User: The target is a thioredoxin domain-containing protein from Burkholderiales.

Target sequence: MLWRDAMAAGEASYTVSPWQGATPVFETLDTTGKTWRLADLKGRAVLINFWASWCEPCRAEMPTLQQIADLYGPDKLLVLALNYKEHPRRAIQFAATTGLSLPVLLDSQGQTAGAWGVKVFPTTVLIDRQGRPRQRVQGEVDWTGAPAAQLIAALLAY

Starting minibinder: MKKKKLEELKKFLKKKFKDVDVKVFDNGKYRIFIFSPKGEEIKKAVKEFLKDIKDYELIIVPYKR

Folding the sequences together gives this model.
Amino acid sequence: MLWRDAMAAGEASYTVSPWQGATPVFETLDTTGKTWRLADLKGRAVLINFWASWCEPCRAEMPTLQQIADLYGPDKLLVLALNYKEHPRRAIQFAATTGLSLPVLLDSQGQTAGAWGVKVFPTTVLIDRQGRPRQRVQGEVDWTGAPAAQLIAALLAY
Amino acid sequence: MKKKKLEELKKFLKKKFKDVDVKVFDNGKYRIFIFSPKGEEIKKAVKEFLKDIKDYELIIVPYKR
């Protein structure tokens, strides 16, 4: 009872900060063997979600990421679920058991997370239609909520 | 809010504004996304239509999908 009341007080469960510095290289395989390169995605806003199966807040937000990907459509918003340092079989099993249809990308050695400075999970990097990262979102987000809609609207306006 | 009222709202918006794009999520409480360049006008109409109902969330995206 009391912990639900504290959560209802509107305390934020995530932080948003501006991206600083150059755009790191992003070139990663998904679970089907397709290569994803950030340079090939210009014209669409991109959310790169760094997650792992052991990360409960990652799992908790994932359905809302699926919902906004479906809502905006891949021509406007592309959501990439980048799996951190797990065997590809685990990422595949997660997608199968949860019904996730987002592209699941593999960072099996953690090299992409390292290059992008991701140390907290979940982290979602918001990338504009010109392929430039604009914001880093650390922590669990209800991506179908009004605050997230404002972030996406601002991202699409670049 | 009852599902029947939500369907009435969708019909109302189609009749009044035509070409309005509405998506609804039921996450224990209805979240109503509306994609329209007429967002503020639609926001007013929705709030008046649902004025006795408080258990929903309205999110306006000011352009078409």

Advisor: Every structure and binding outcome here is a computed prediction, and none comes from measurement.

User: What happens with tyrosine in place of the binder's Phe35?

Advisor: The swap is predicted to weaken binding. Phe35, on the binder's second strand, rests against the target's helical residues Leu71 and Tyr72. Tyrosine adds only a hydroxyl, yet the design no longer has a reliable bound position. A polar group may be costly on this greasy patch. The starting sequence remains the best design so far.

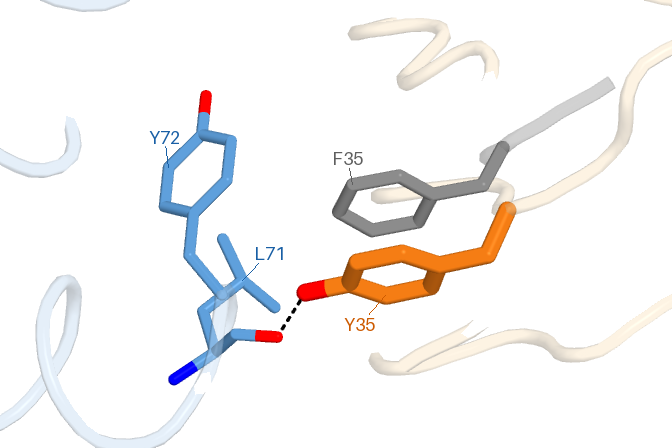
Tyrosine (orange) in place of binder Phe35 (gray), with target Leu71 and Tyr72 in blue. In every panel, a dashed line is a polar contact in that particular model; the description keeps to bonds found in a majority of the models.

User: And valine in place of Phe35?

Advisor: That is a predicted loss, so Phe35 stays. How the valine design sits on the target is uncertain, but such a short, branched side chain probably cannot cover target Leu71 and Tyr72 as the ring does.

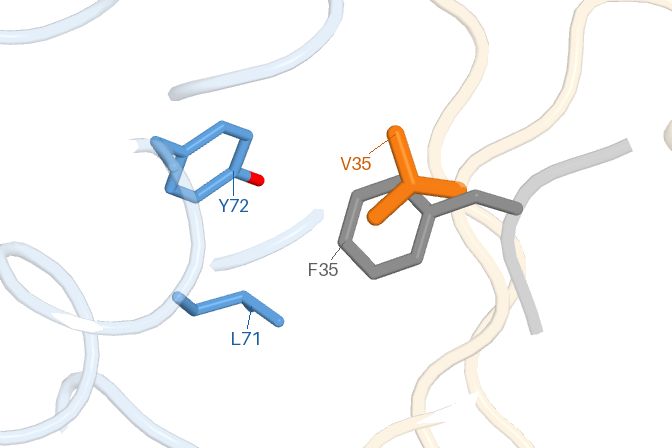
Valine in place of binder Phe35, beside target Leu71 and Tyr72.

User: How does phenylalanine in place of Ile59 fare?

Advisor: This design is expected to be a weaker binder and is dropped. Ile59, on the third strand, lies against target Ala146. With phenylalanine, no dependable arrangement of the complex emerges, perhaps because the strand passes too close to the target to fit a rigid ring.

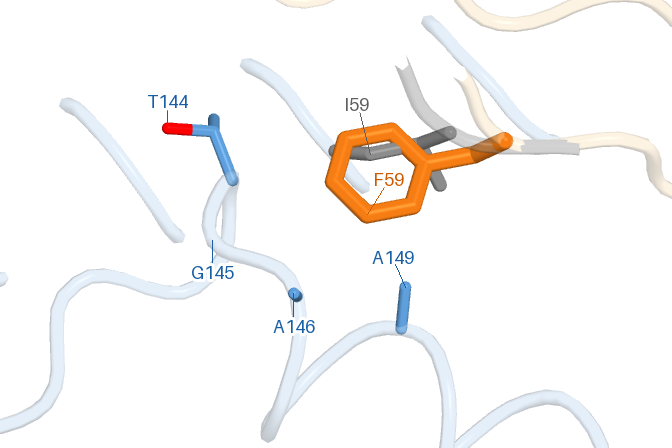
Phenylalanine in place of binder Ile59, with target Thr144, Gly145, Ala146 and Ala149.

User: What about tryptophan in place of Phe35?

Advisor: It is predicted to be damaging, and phenylalanine is retained. The packing against target Leu71 and Tyr72 gives way to an uncertain fit. Being aromatic is apparently not enough here, and the double ring may be too bulky.

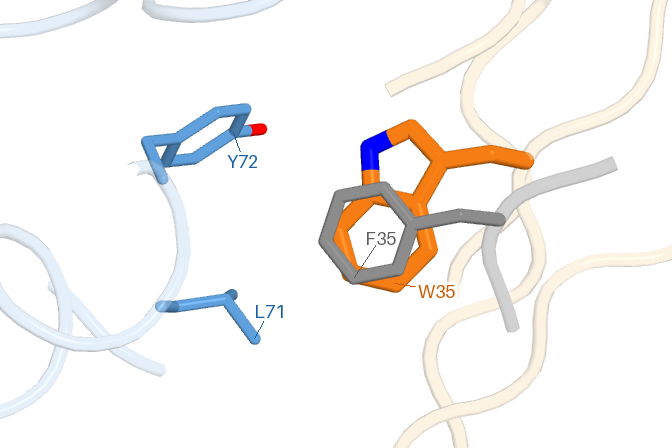
Tryptophan in place of binder Phe35, near target Leu71 and Tyr72.

User: What does isoleucine in place of Lys23 do?

Advisor: The modelled interface deteriorates, so Lys23 stays. This first-strand lysine leans on target Leu71, as its long hydrocarbon stem allows. Isoleucine might seem a natural partner for leucine, but the binder cannot be placed reliably with it. Lysine's reach or charge may matter, though the contacts do not settle it.

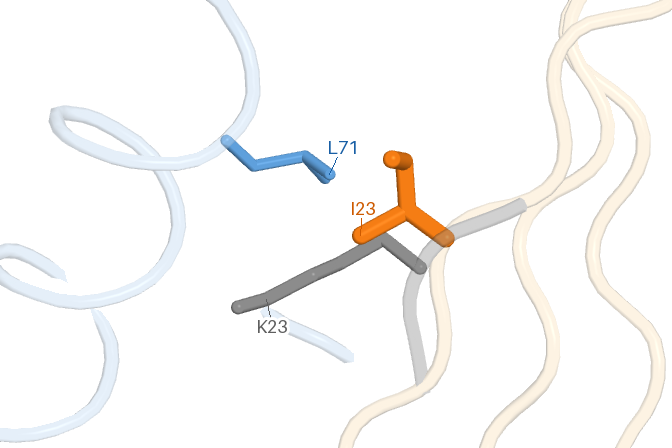
Isoleucine in place of binder Lys23, with target Leu71.

User: And leucine in place of Arg65?

Advisor: The swap is predicted to be tolerated, with binding about unchanged. Arg65 ends the binder's tail and hydrogen bonds to the backbone of target Leu71. Leucine loses that bond and only grazes target Tyr72 and Lys76, which suggests the bond contributes little. With nothing gained, arginine remains.

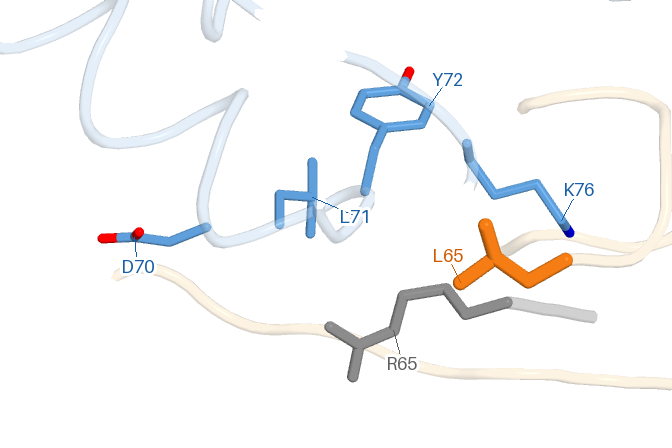
Leucine in place of binder Arg65, with target Asp70, Leu71, Tyr72 and Lys76.

User: Suppose a design has tyrosine in place of Phe25 and threonine in place of Phe33.

Advisor: The pair is predicted to weaken binding, and neither is kept. Phe25 on the first strand and Phe33 on the second both press on target Leu71 and Thr144, and Phe25 also meets target Gln67. The altered binder finds no convincing position. Added polarity and lost bulk could each hurt, but their effects cannot be separated.

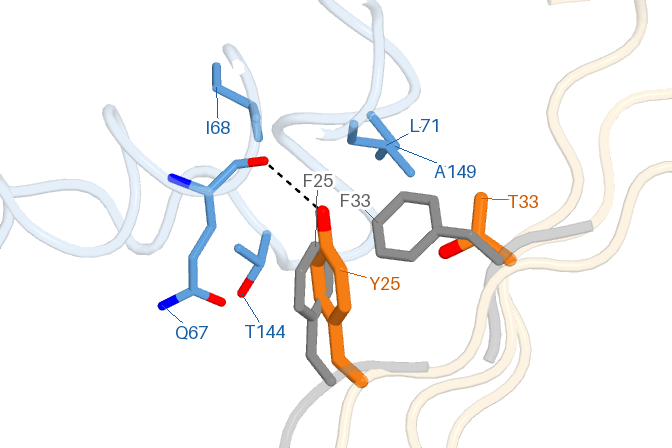
Tyrosine and threonine in place of binder Phe25 and Phe33, with target Gln67, Leu71 and Thr144.

User: What about leucine in place of Phe33 with tyrosine in place of Phe35?

Advisor: Together they give a predicted loss and are set aside. The original rings span target Leu71, Tyr72 and Thr144, whereas the new contacts are uncertain. Tyrosine at position 35 is already unfavorable alone, so this says little about the leucine.

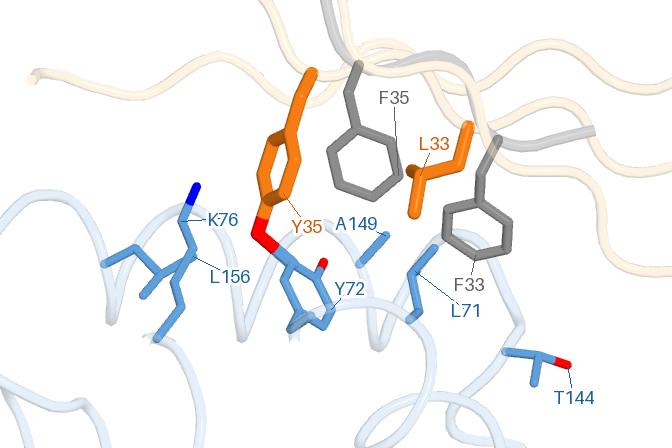
Leucine and tyrosine in place of binder Phe33 and Phe35, with target Leu71, Tyr72 and Thr144.

User: And valine in place of Phe33 with leucine in place of Phe35?

Advisor: A weaker binder is expected, so both phenylalanines stay. The replacements are still hydrophobic, but the design has no trustworthy fit over target Leu71, Tyr72 and Thr144. Smaller side chains probably leave this surface underfilled, though neither swap can be singled out.

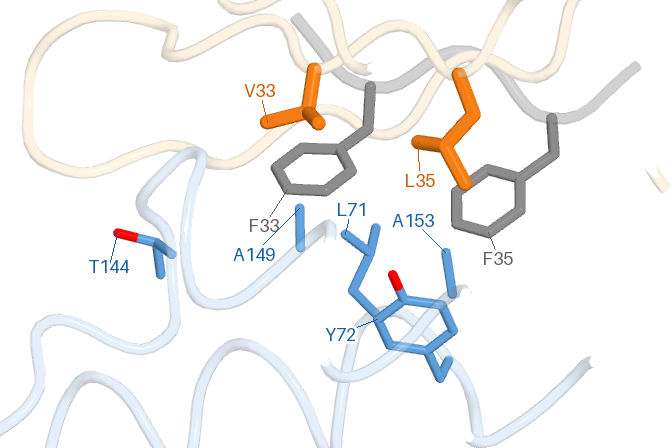
Valine and leucine in place of binder Phe33 and Phe35, with target Leu71, Tyr72 and Thr144.

User: What comes of tyrosine in place of Arg31?

Advisor: The change is predicted to be damaging and is not adopted. Arg31, on the second strand, forms a salt bridge with target Asp142 and both touches and hydrogen bonds to target Thr144. Neutral tyrosine cannot supply that charge pairing, which may be why the binder's placement becomes unreliable.

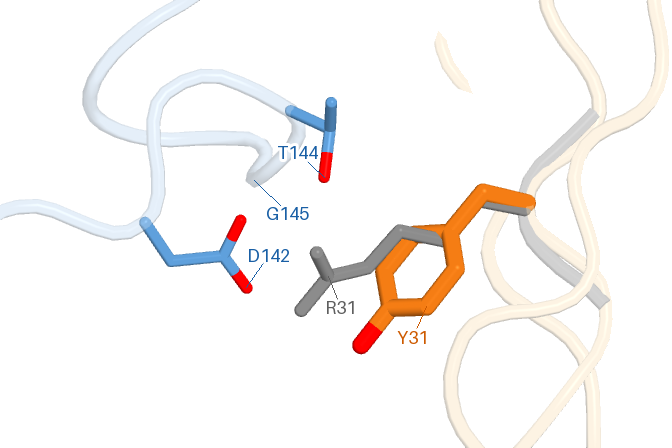
Tyrosine in place of binder Arg31, laid onto the earlier design's pose, with target Asp142, Thr144 and Gly145.

User: What about tryptophan in place of Phe33?

Advisor: This swap is predicted to strengthen binding, giving a new best design so far. Phenylalanine reaches target Leu71 and Thr144. Tryptophan keeps these, extends to target Ile68, Tyr72 and Ala149, and hydrogen bonds to the Thr144 backbone. Its larger ring system seems to fill the space better while offering an NH donor that phenylalanine lacks.

Other contacts shift too. Binder Asn27 gains a hydrogen bond to target Gln67, binder Glu57 gains one to the backbone of target Ala146, and Arg31 settles against target Asp142 while losing its bond to Thr144. In the binder's tail, Tyr63 loses its packing with target Leu156, and Lys64 its backbone bond to target Lys76.

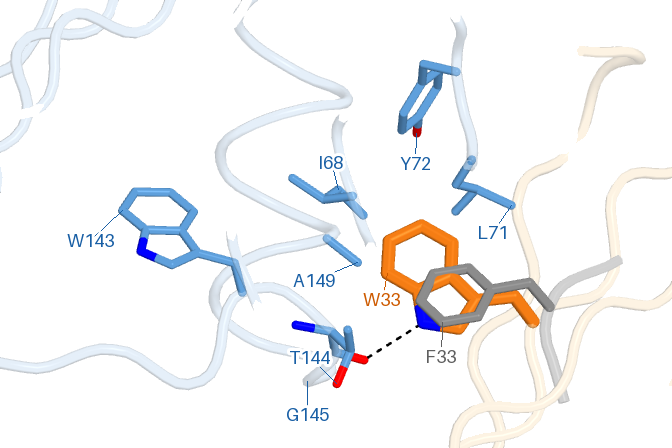
Tryptophan in place of binder Phe33, with target Ile68, Leu71, Tyr72, Thr144 and Ala149.

User: Building on that design, what does isoleucine in place of Tyr63 do?

Advisor: Predicted binding stays about level, and the swap is not carried forward. Tyr63, in the tail, now only brushes target Lys76, Ala153 and Leu156, so there is probably little to lose. Isoleucine makes no lasting contact, and binder Ile59 slips off target Ala149 at no evident cost.

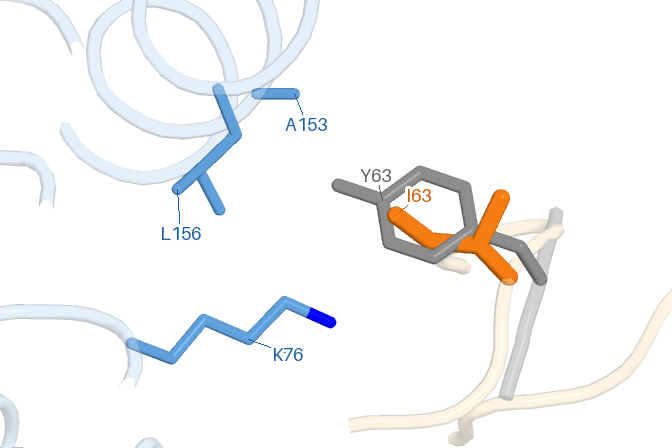
Isoleucine in place of binder Tyr63, with target Lys76, Ala153 and Leu156.

User: And isoleucine in place of Trp33?

Advisor: That is a large predicted loss, so Trp33 stays. Its broad contact with target Ile68, Leu71, Tyr72, Thr144 and Ala149 gives way to a poorly defined complex. Isoleucine is much smaller and its side chain cannot bond to the Thr144 backbone, both plausible reasons for the drop.

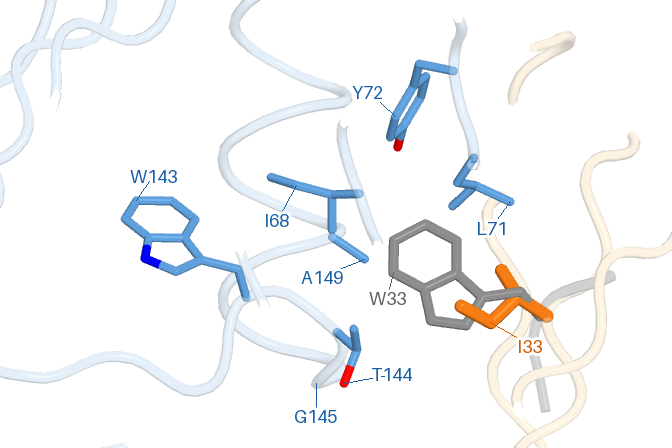
Isoleucine in place of binder Trp33, with target Ile68, Leu71, Tyr72, Thr144 and Ala149.

User: How about histidine in place of Arg31 with methionine in place of Ile59?

Advisor: The modelled interface deteriorates sharply, and both swaps are dropped. Arg31 pairs with target Asp142 and lies against Thr144, while Ile59 covers target Gly145, Ala146 and Ala149. The new design has no reliable docking position. Histidine is shorter and mostly neutral, and methionine is more flexible than isoleucine, so either or both could be responsible.

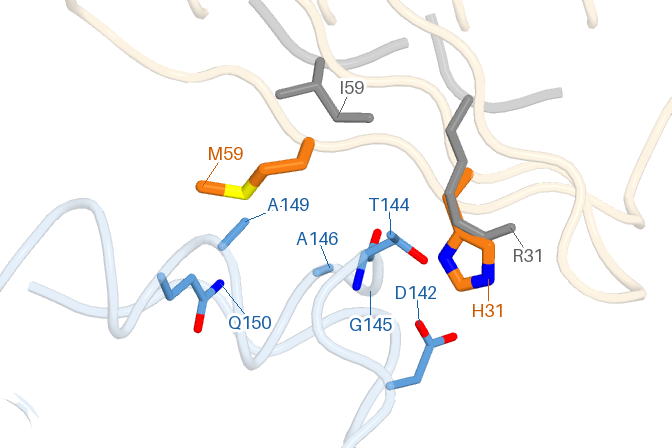
Histidine and methionine in place of binder Arg31 and Ile59, with target Asp142, Thr144, Gly145, Ala146 and Ala149.

User: What happens with proline in place of Lys64?

Advisor: It is predicted to be advantageous and joins Trp33 in the best design so far. Lys64 only skims target Lys76, whereas Pro64 restores the backbone hydrogen bond to it. Proline may stiffen the tail in a suitable shape, and it also removes a positive charge near the target's lysine. The gain comes despite binder Ile59 losing contact with target Ala149.

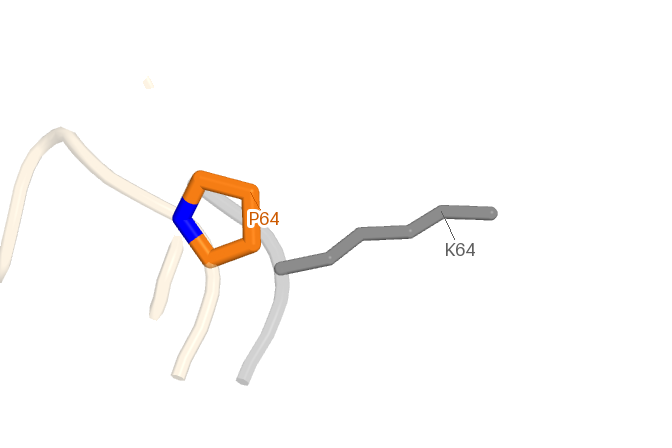
Proline in place of binder Lys64, with no target residue close enough to be drawn.

User: And glutamine in place of Arg31?

Advisor: This design is expected to be a far weaker binder, so Arg31 is retained. Arginine lies along target Asp142, Thr144 and Gly145 and makes the salt bridge to Asp142. With glutamine, the bound arrangement is uncertain. Glutamine can hydrogen bond but is shorter and uncharged, so, as with tyrosine and histidine, the likely shortfall is a positive charge that reaches the aspartate.

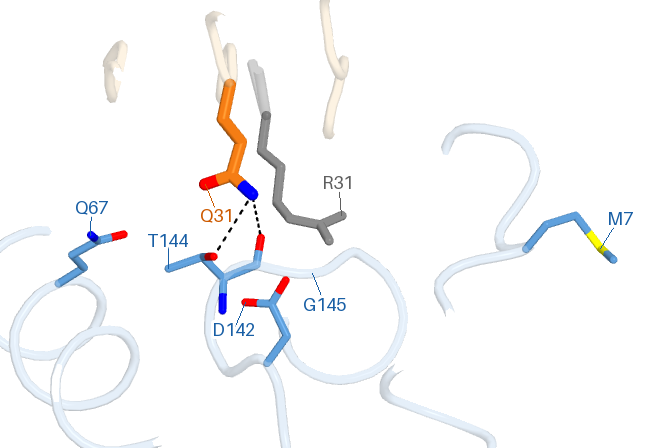
Glutamine in place of binder Arg31, with target Asp142, Thr144 and Gly145.

User: What about isoleucine in place of Val61 with glutamate in place of Tyr63?

Advisor: The pair brings a predicted gain, and both enter the best design so far. Val61, on the third strand, has no consistent target contact, while the slightly longer isoleucine just reaches target Ala149 and Ala153. Position 63 makes no stable contact before or after. Extra hydrophobic coverage or a more favorable charge on the tail might help, but these faint contacts do not fully explain the result, and neither swap can take the credit alone.

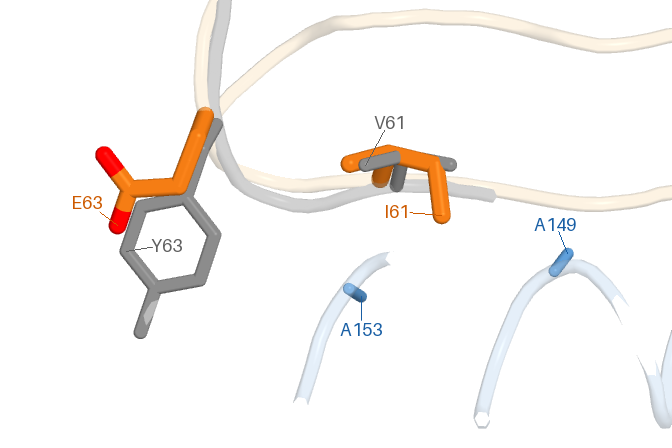
Isoleucine and glutamate in place of binder Val61 and Tyr63, with target Ala149 and Ala153.

User: What does alanine in place of Phe35 do?

Advisor: It is predicted to weaken binding greatly, and Phe35 stays. Cutting the ring back to a methyl group presumably leaves target Leu71 and Tyr72 partly uncovered, and the binder no longer takes up a credible position.

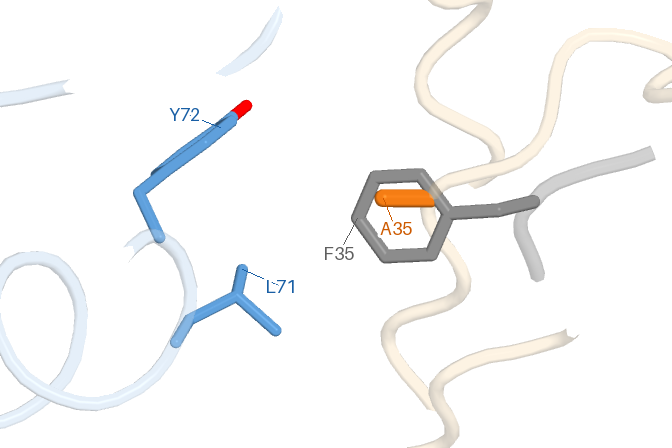
Alanine in place of binder Phe35, beside target Leu71 and Tyr72.

User: Which design is best overall?

Advisor: It is the one with tryptophan in place of Phe33, isoleucine in place of Val61, glutamate in place of Tyr63 and proline in place of Lys64. It is expected to be a far stronger binder than the start, and its interface is predicted with confidence.

Its sequence is: MKKKKLEELKKFLKKKFKDVDVKVFDNGKYRIWIFSPKGEEIKKAVKEFLKDIKDYELIIIPEPR

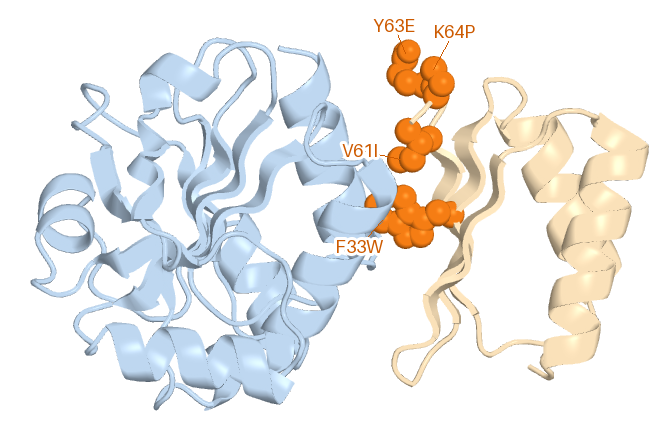
The final complex, with the target pale blue, the binder pale orange and the side chains that differ from the start as orange spheres.

User: What does this target want from a binder?

Advisor: The predictions favor strands that lay closely fitted aromatic side chains over target Leu71, Tyr72 and Thr144. Binder position 33 does best with tryptophan, which combines broad packing with a hydrogen bond to the target's backbone. Position 35 favors phenylalanine over smaller, larger or more polar replacements. Phe25 and Lys23 complete the cover of target Leu71, although Phe25 is never changed alone.

Beside that patch, the predictions favor arginine at position 31, paired with target Asp142, and isoleucine at 59 against target Gly145 and Ala146. Binder Asn27 and Glu57 add hydrogen bonds whose individual worth is untested. The end of the chain is more forgiving, with modelled gains from proline at 64 and from isoleucine at 61 together with glutamate at 63.

The swaps to avoid, by these predictions, are those that shrink position 33, reshape the ring at 35, remove the charge at 31, put a bulky ring at 59 or trade Lys23 for isoleucine.